The target is a GIY-YIG domain-containing protein.

Target sequence: MGWVYILECSDATLYVGSTSALAQRFEQHQRGEGAAYTRRRLPVRLIWCARFDRISEAFAFEKKVQGWSRAKKLALIEGRYDSGLWARGVKPSRMHIRTDHLPTITPW

Starting minibinder: DEAVERMFRKMLTNPKYQSEVQLYLAKFLDEEAAKNPGKPVVFSVKIDPKLFEEFKEYLKEEIKKELEAQQ

Computed backbone of the complex, before any changes:
Amino acid sequence: MGWVYILECSDATLYVGSTSALAQRFEQHQRGEGAAYTRRRLPVRLIWCARFDRISEAFAFEKKVQGWSRAKKLALIEGRYDSGLWARGVKPSRMHIRTDHLPTITPW
Amino acid sequence: DEAVERMFRKMLTNPKYQSEVQLYLAKFLDEEAAKNPGKPVVFSVKIDPKLFEEFKEYLKEEIKKELEAQQ
């Protein structure tokens, strides 16, 4: 079992990662021990995550999402994805996906 | 309990508590995944308002436990 997650950094950039333990990994990021990228951009905010049955599936999805544009990542966060994301190996099990609009990141 | 409610509002509205609230959120999501093996868990600030309401109740319970432990 694995997670893919997206953090909003202090400079509003997006960091994509994968982990077997979401809370432990997020705490590492908050302490500046997660990655060099996020360490230089604290505080970070958890804005999206999804569980995968296998860590290998989470890692594969992480690699795909890391290559996406900001607009496409924001579309994922807003639940706006189309069947094309499914064809690229996305398996969010409950959501109809659209990419018609850029998402707005809320400050929460 | 008014103390719990006051602290809950403080944690959700004061930027000082943002990192702590975020860590509680990550812990809640780990627990939701463990309770429901094989059930999908997806969280986004925009996707699942029902899951977020459940998180808010989780956070109130954690605050209650913390306040009771101080007594």
């Amino acid at each position: 079992m694995g997670w893919v997650y997206i953090l909003e950094c202090s400079d509003a950039t997006l960091y994509v990662g994968s982990t077997s333990a979401l809370a432990q990994r997020f705490e590492q990021h908050q302490r500046g021990e997660g990655a060099a990228y996020t360490r230089r951009r604290l505080p970070v905010r958890l804005i999206w995550c999804a569980r995968f049955d296998r860590i290998s599936e989470a890692f594969a999805f992480e690699k795909k999402v890391q290559g996406w544009s900001r607009a496409k990542k924001l579309a994922l966060i807003e639940g706006r994805y189309d069947s094309g994301l499914w064809a690229r190996g996305v398996k969010p099990s409950r959501m109809h996906i659209r990419t018609d609009h850029l998402p707005t990141i809320t400050p929460w | 309990d008014e103390a719990v409610e006051r602290m809950f509002r403080k944690m959700l509205t004061n930027p000082k508590y943002q990192s702590e609230v975020q860590l509680y959120l990550a812990k809640f999501l780990d627990e939701e995944a463990a309770k429901n093996p094989g059930k999908p868990v997806v969280f986004s600030v925009k996707i699942d308002p029902k899951l977020f309401e459940e998180f808010k109740e989780y956070l109130k319970e954690e605050i209650k436990k913390e306040l009771e432990a101080q007594q």

All structures and binding effects described here come from computation, not from measurement.

Q: Is the variant carrying A26L, V41A and V45W predicted to enhance binding to the target?

A: No, predicted binding falls sharply, and the starting design remains the template. The binder's helical A26 nestles against target L22, A23 and F26, its strand residue V41 rests on target W3, and its loop residue V45 only grazes the surface. The variant cannot be placed reliably. Crowding or lost packing could be responsible, but this round cannot single out a change.

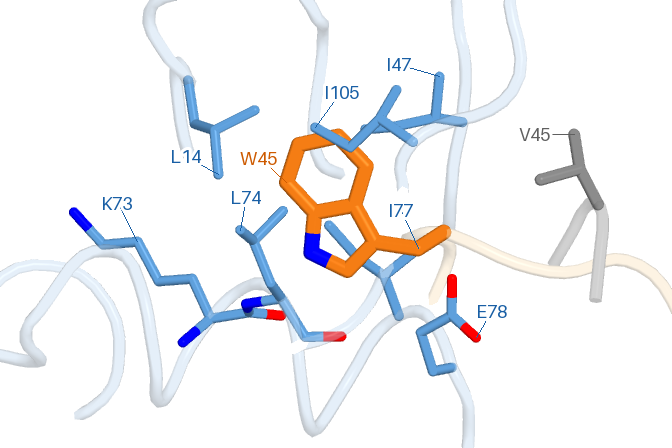
V45W, overlaid on the template's pose near target I47, L74 and I77, with the old side chain gray, the new one orange and target residues blue. These views use one predicted model apiece and draw its polar contacts as dashes; the discussion ignores those that don't recur across predictions.

Q: May I ask whether S19V reduces how well the binder holds onto the target?

A: No, the modelled hold is essentially unaffected, so the template keeps serine. In the binder's second helix, S19 makes a backbone hydrogen bond with target Q30, whereas valine leans against that residue. Binder Q18 and Q22 gain contacts with target R45 and W108, respectively, to no net benefit.

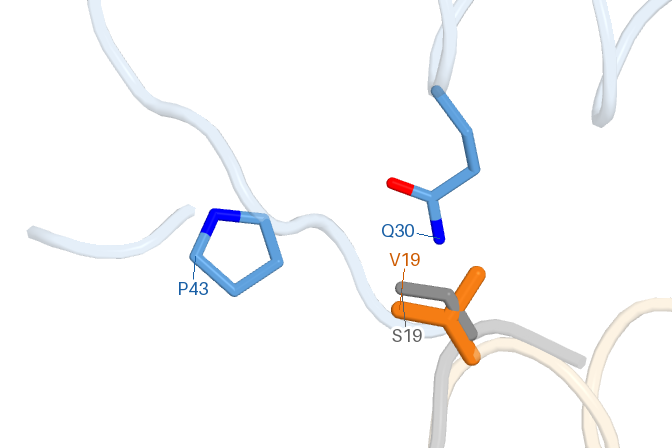
S19V beside target Q30 and P43.

Q: What is your verdict on D30M: a help, a hindrance, or neither?

A: A major hindrance to predicted binding, and it is dropped. From the second helix, binder D30 hydrogen-bonds to target W3 and to the backbone of target L22 and A23. With methionine, no dependable bound arrangement emerges. A carboxylate suits the NH groups of an indole and a helix's first turn, and methionine probably cannot replace it.

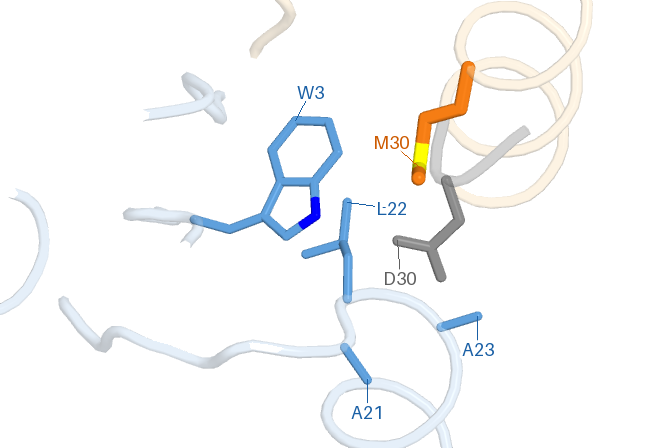
D30M, overlaid on the template's pose near target W3, A21, L22 and A23.

Q: If S19L, L25I and L29M go into the binder, is the complex more or less stable?

A: Less stable in the prediction, so the template stands. Along the second helix, position 19 trades its bond with target Q30 for contact with P43, position 25 lets go of target W108, and position 29 keeps target W3 but exchanges L22 for C49. The binder shifts, and its F55 also leaves W108. Losing cover on that tryptophan may contribute, though no change is tested alone.

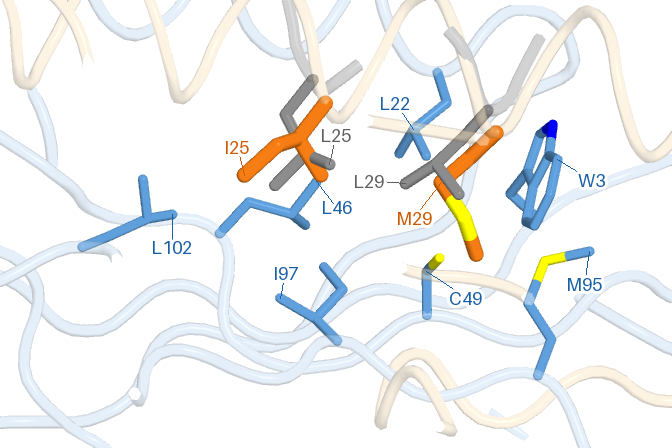
L29M and L25I with target residues including W3, L22, L46 and C49.

Q: Does the V41L variant enhance binding to the target?

A: Yes, it enhances predicted binding and becomes the template. Like valine, leucine lies against target W3 while its backbone pairs with target R51. Next door, binder V42 gains contact with target W48, although binder F55 loses target W108. The longer side chain may fill the space beside W3 better, but its unchanged partners leave that uncertain.

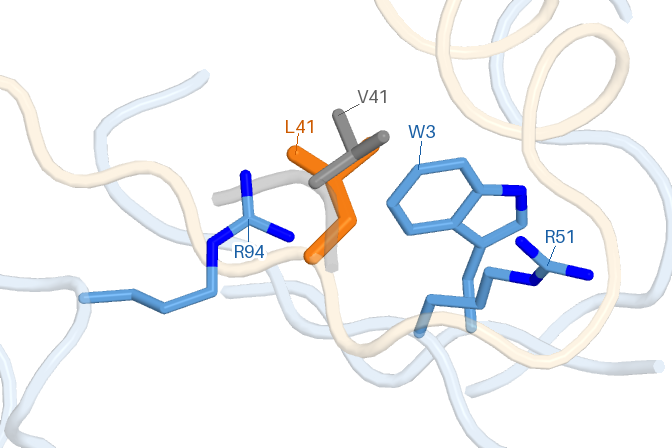
V41L beside target W3, R51 and R94.

Q: Do S19N, P37K and P40V together loosen the binder's hold?

A: Yes, the computed hold is reduced, and none is kept. Binder N19 preserves the backbone bond with target Q30. In the binder's loop, position 37 still only brushes target R51, while position 40 goes from no lasting contact to skimming target R51, K91 and P92. These contacts do not explain the loss; perhaps removing the prolines makes the loop too flexible.

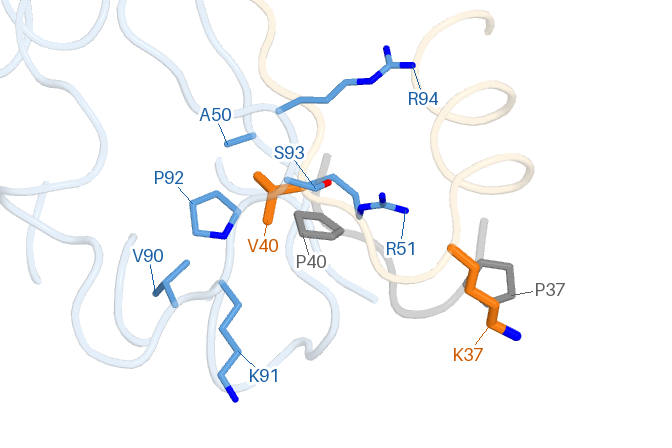
P40V and P37K near target A50, R51, K91 and P92.

Q: Could you give me your verdict on V45P: help, hindrance, or neither?

A: Neither, really, as far as predicted binding goes, and the template is unchanged. In this template, the binder's V45 sits against target I47 and shares a backbone hydrogen bond with it. Proline, which has no backbone NH, gives up both and just grazes target W108. Binder I47 gains contact with target G79, possibly compensating, while binder F43 loses its packing against target C49.

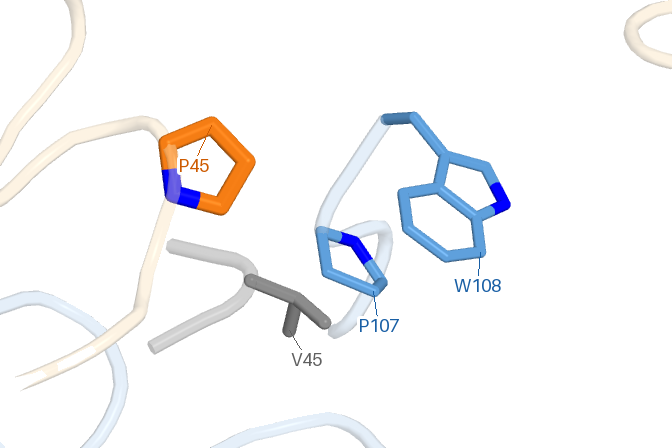
V45P near target P107 and W108, with the old binder overlaid on the new pose.

Q: With V42I, V45P and I47P in the binder, would the complex be more or less stable?

A: More stable, as modelled, and all three join V41L in the template. On the strand, position 42 moves from target W48 to W86. In the loop, P45 now rests on target I77 instead of I47, and P47 has no lasting partner where isoleucine made glancing contact. Binder Q18 gains target R45, while binder F43, S44 and K46 lose contacts with target C49, I77 and E78, respectively.

Better hydrophobic fit and a stiffer loop may outweigh those losses. V45P alone is neutral, so the gain appears to need at least one of its companions.

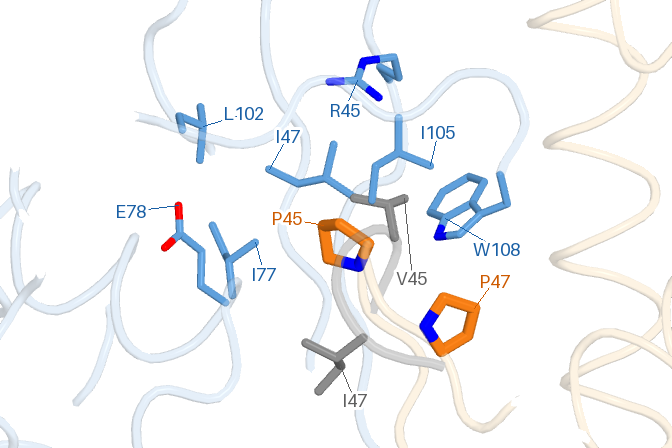
V45P and I47P near target I47, I77, E78 and W108.

Q: Does combining L23N, D30F and F52L enhance binding?

A: No, it greatly reduces predicted binding, and the template stays. Binder position 23 swaps contact with target E27 for a hydrogen bond to Q30, and position 52, in the third helix, still meets target W108. Binder F30 lies against target M1 and A21 without aspartate's hydrogen bonds, while binder A26 and L29 lose target L22 and W3, respectively. Given D30M, D30F is the likeliest cause, though it is not isolated here.

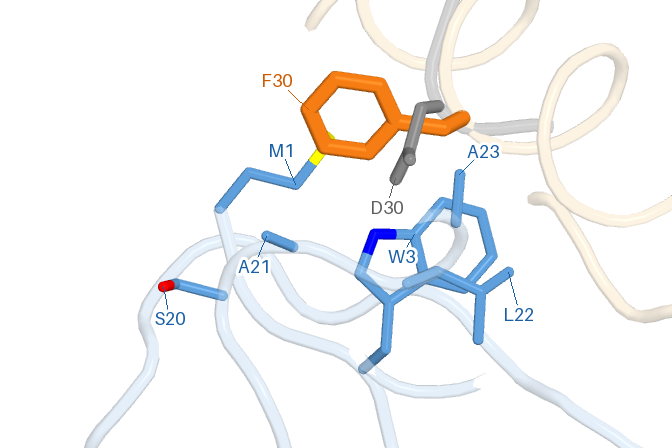
D30F among target M1, W3, A21, L22 and A23.

Q: I hope you don't mind my asking, but does I42T weaken the hold on the target?

A: Yes, the predicted hold weakens, so isoleucine is retained. The binder's I42 presses against target W86, whereas threonine touches target A50 instead. Both branched side chains suit a strand, but the smaller, more polar threonine is probably a poorer partner for the aromatic ring.

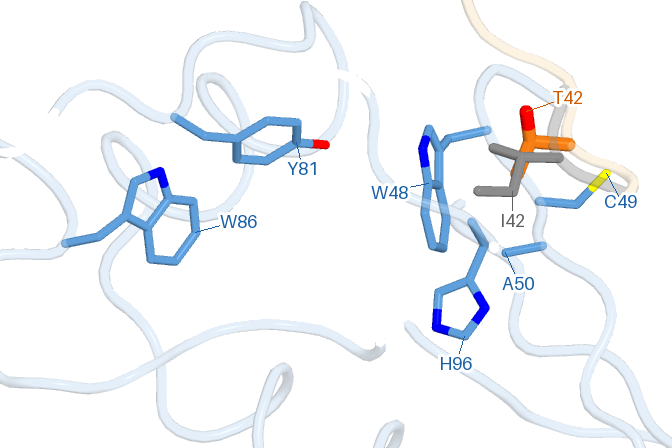
I42T near target W48, A50, Y81 and W86.

Q: Is L41M a help, a hindrance, or neither for binding?

A: Neither, by prediction, and leucine stays. Methionine reproduces its packing against target W3 and R51, along with the backbone pairing to R51. This strand position seems content with either of these longer hydrophobic side chains.

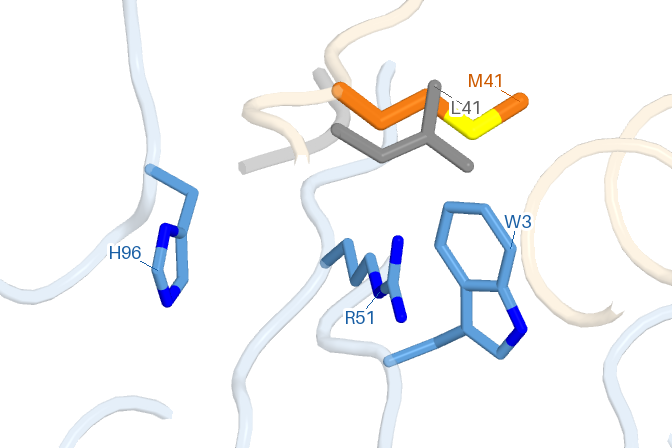
L41M beside target W3, R51 and H96.

Q: If D30S goes into the binder, does the complex become more or less stable?

A: Less stable, as computed, and the template keeps aspartate. Serine makes only faint contact with target W3, L22 and A23, the hydrogen-bond partners of D30. Binder L29 also slips off target W3, and binder A33 off target R51. Polarity alone appears insufficient, presumably because serine lacks aspartate's reach and charge.

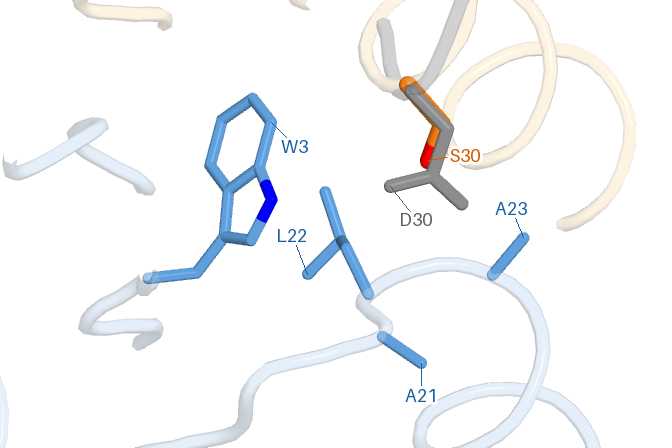
D30S beside target W3, A21, L22 and A23.

Q: Does the variant with L23A, L29H and P45I bind the target better?

A: No, expected binding is far poorer, and the changes are discarded. In the template, binder L23 meets target E27, L29 lies against target W3 and L22, and P45 touches target I77. The variant finds no convincing position on the target, so its contacts are unknown. Polar histidine may suit the hydrophobic patch badly, but the round cannot separate the three effects.

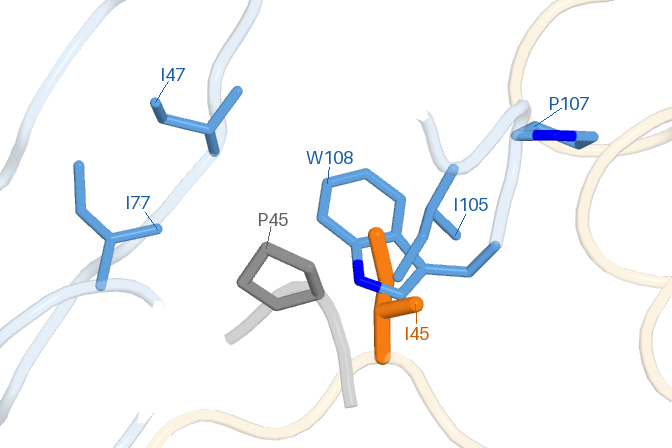
P45I, overlaid on the template's pose near target I47, I77 and W108.

Q: Does D30W reduce how well the binder holds on?

A: Yes, the modelled hold is greatly reduced, and aspartate remains. Tryptophan spreads across target W3, A21 and A23 but forms none of the original hydrogen bonds. Binder A26 loses target L22, and binder I42 loses target W86. The large ring seems to disturb the wider fit without making up for the missing polar interactions.

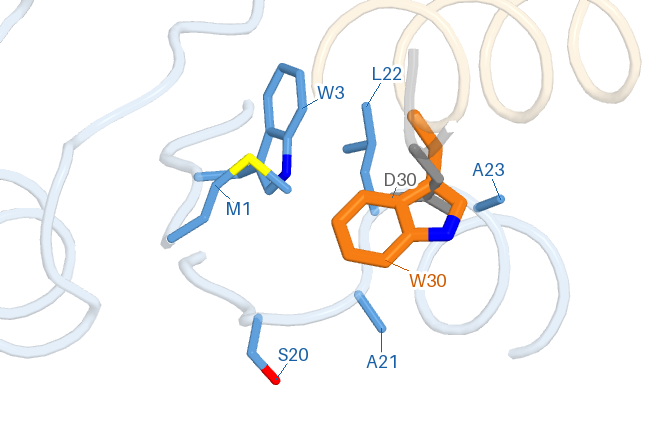
D30W among target M1, W3, A21, L22 and A23.

Q: And your verdict on L23N by itself: help, hindrance, or neither?

A: Neither, really; predicted binding is about level, and the template keeps leucine. Where binder L23 rests on target E27, asparagine merely skims F26, E27 and Q30. Binder S19 now bonds to target Q30 through its side chain instead of its backbone. This tolerance suggests that L23N is not the main problem in its earlier combination with D30F and F52L.

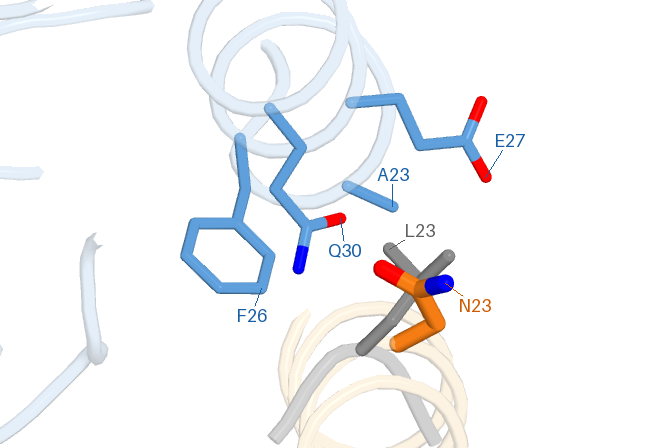
L23N near target A23, F26, E27 and Q30.

Q: Would A26I make the complex more or less stable?

A: Much less stable in the prediction, so alanine is kept. Isoleucine retains alanine's contacts with target L22, A23 and F26 and also reaches L46. Along the same helix, however, binder S19 loses its bond with target Q30, and binder K27 and L29 lose target A23 and L22, respectively. The bulkier side chain probably wedges the helix away from the surface.

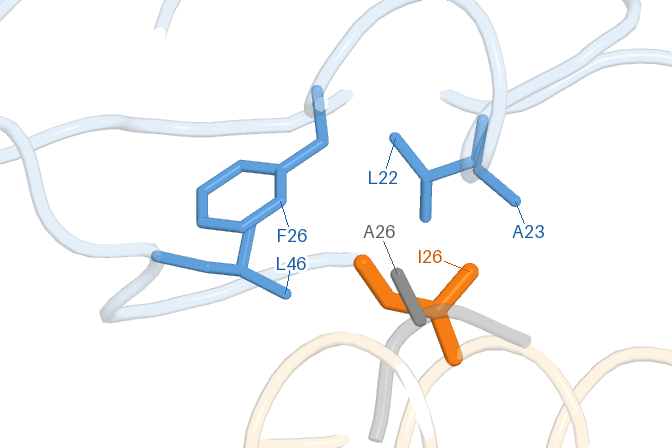
A26I among target L22, A23, F26 and L46.

The best design overall carries V41L, V42I, V45P and I47P. It is predicted to bind far better than the starting design, with a confidently modelled interface.

Final sequence: DEAVERMFRKMLTNPKYQSEVQLYLAKFLDEEAAKNPGKPLIFSPKPDPKLFEEFKEYLKEEIKKELEAQQ

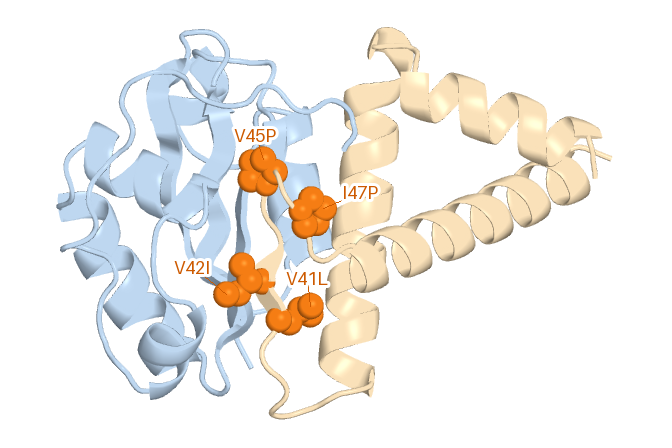
The whole final complex, with the target pale blue, the binder pale orange and side chains that differ from the start as orange spheres.

For this target, the predictions favor a closely seated helix alongside a strand whose backbone pairs with target C49 and R51. On the binder's helix, they favor aspartate at 30, hydrogen-bonded to target W3 and the backbone of L22 and A23, and a small alanine at 26. Leucines at 25 and 29 cover target W108 and the W3 and L22 patch, though they are only ever changed in groups. Binder Q22 bonds to the backbone of target L46 and joins binder F43 and F52 around W108, but none of the three is tested individually.

On the strand, predicted binding is best with leucine or methionine at 41 against target W3, and with isoleucine at 42 against target W86. Prolines at 45 and 47 are favored as part of a set with that isoleucine, while positions 19 and 23 tolerate some variation. The changes to avoid, according to the predictions, are added bulk at 26, a hydrophobic or shorter side chain at 30, and polar threonine at 42.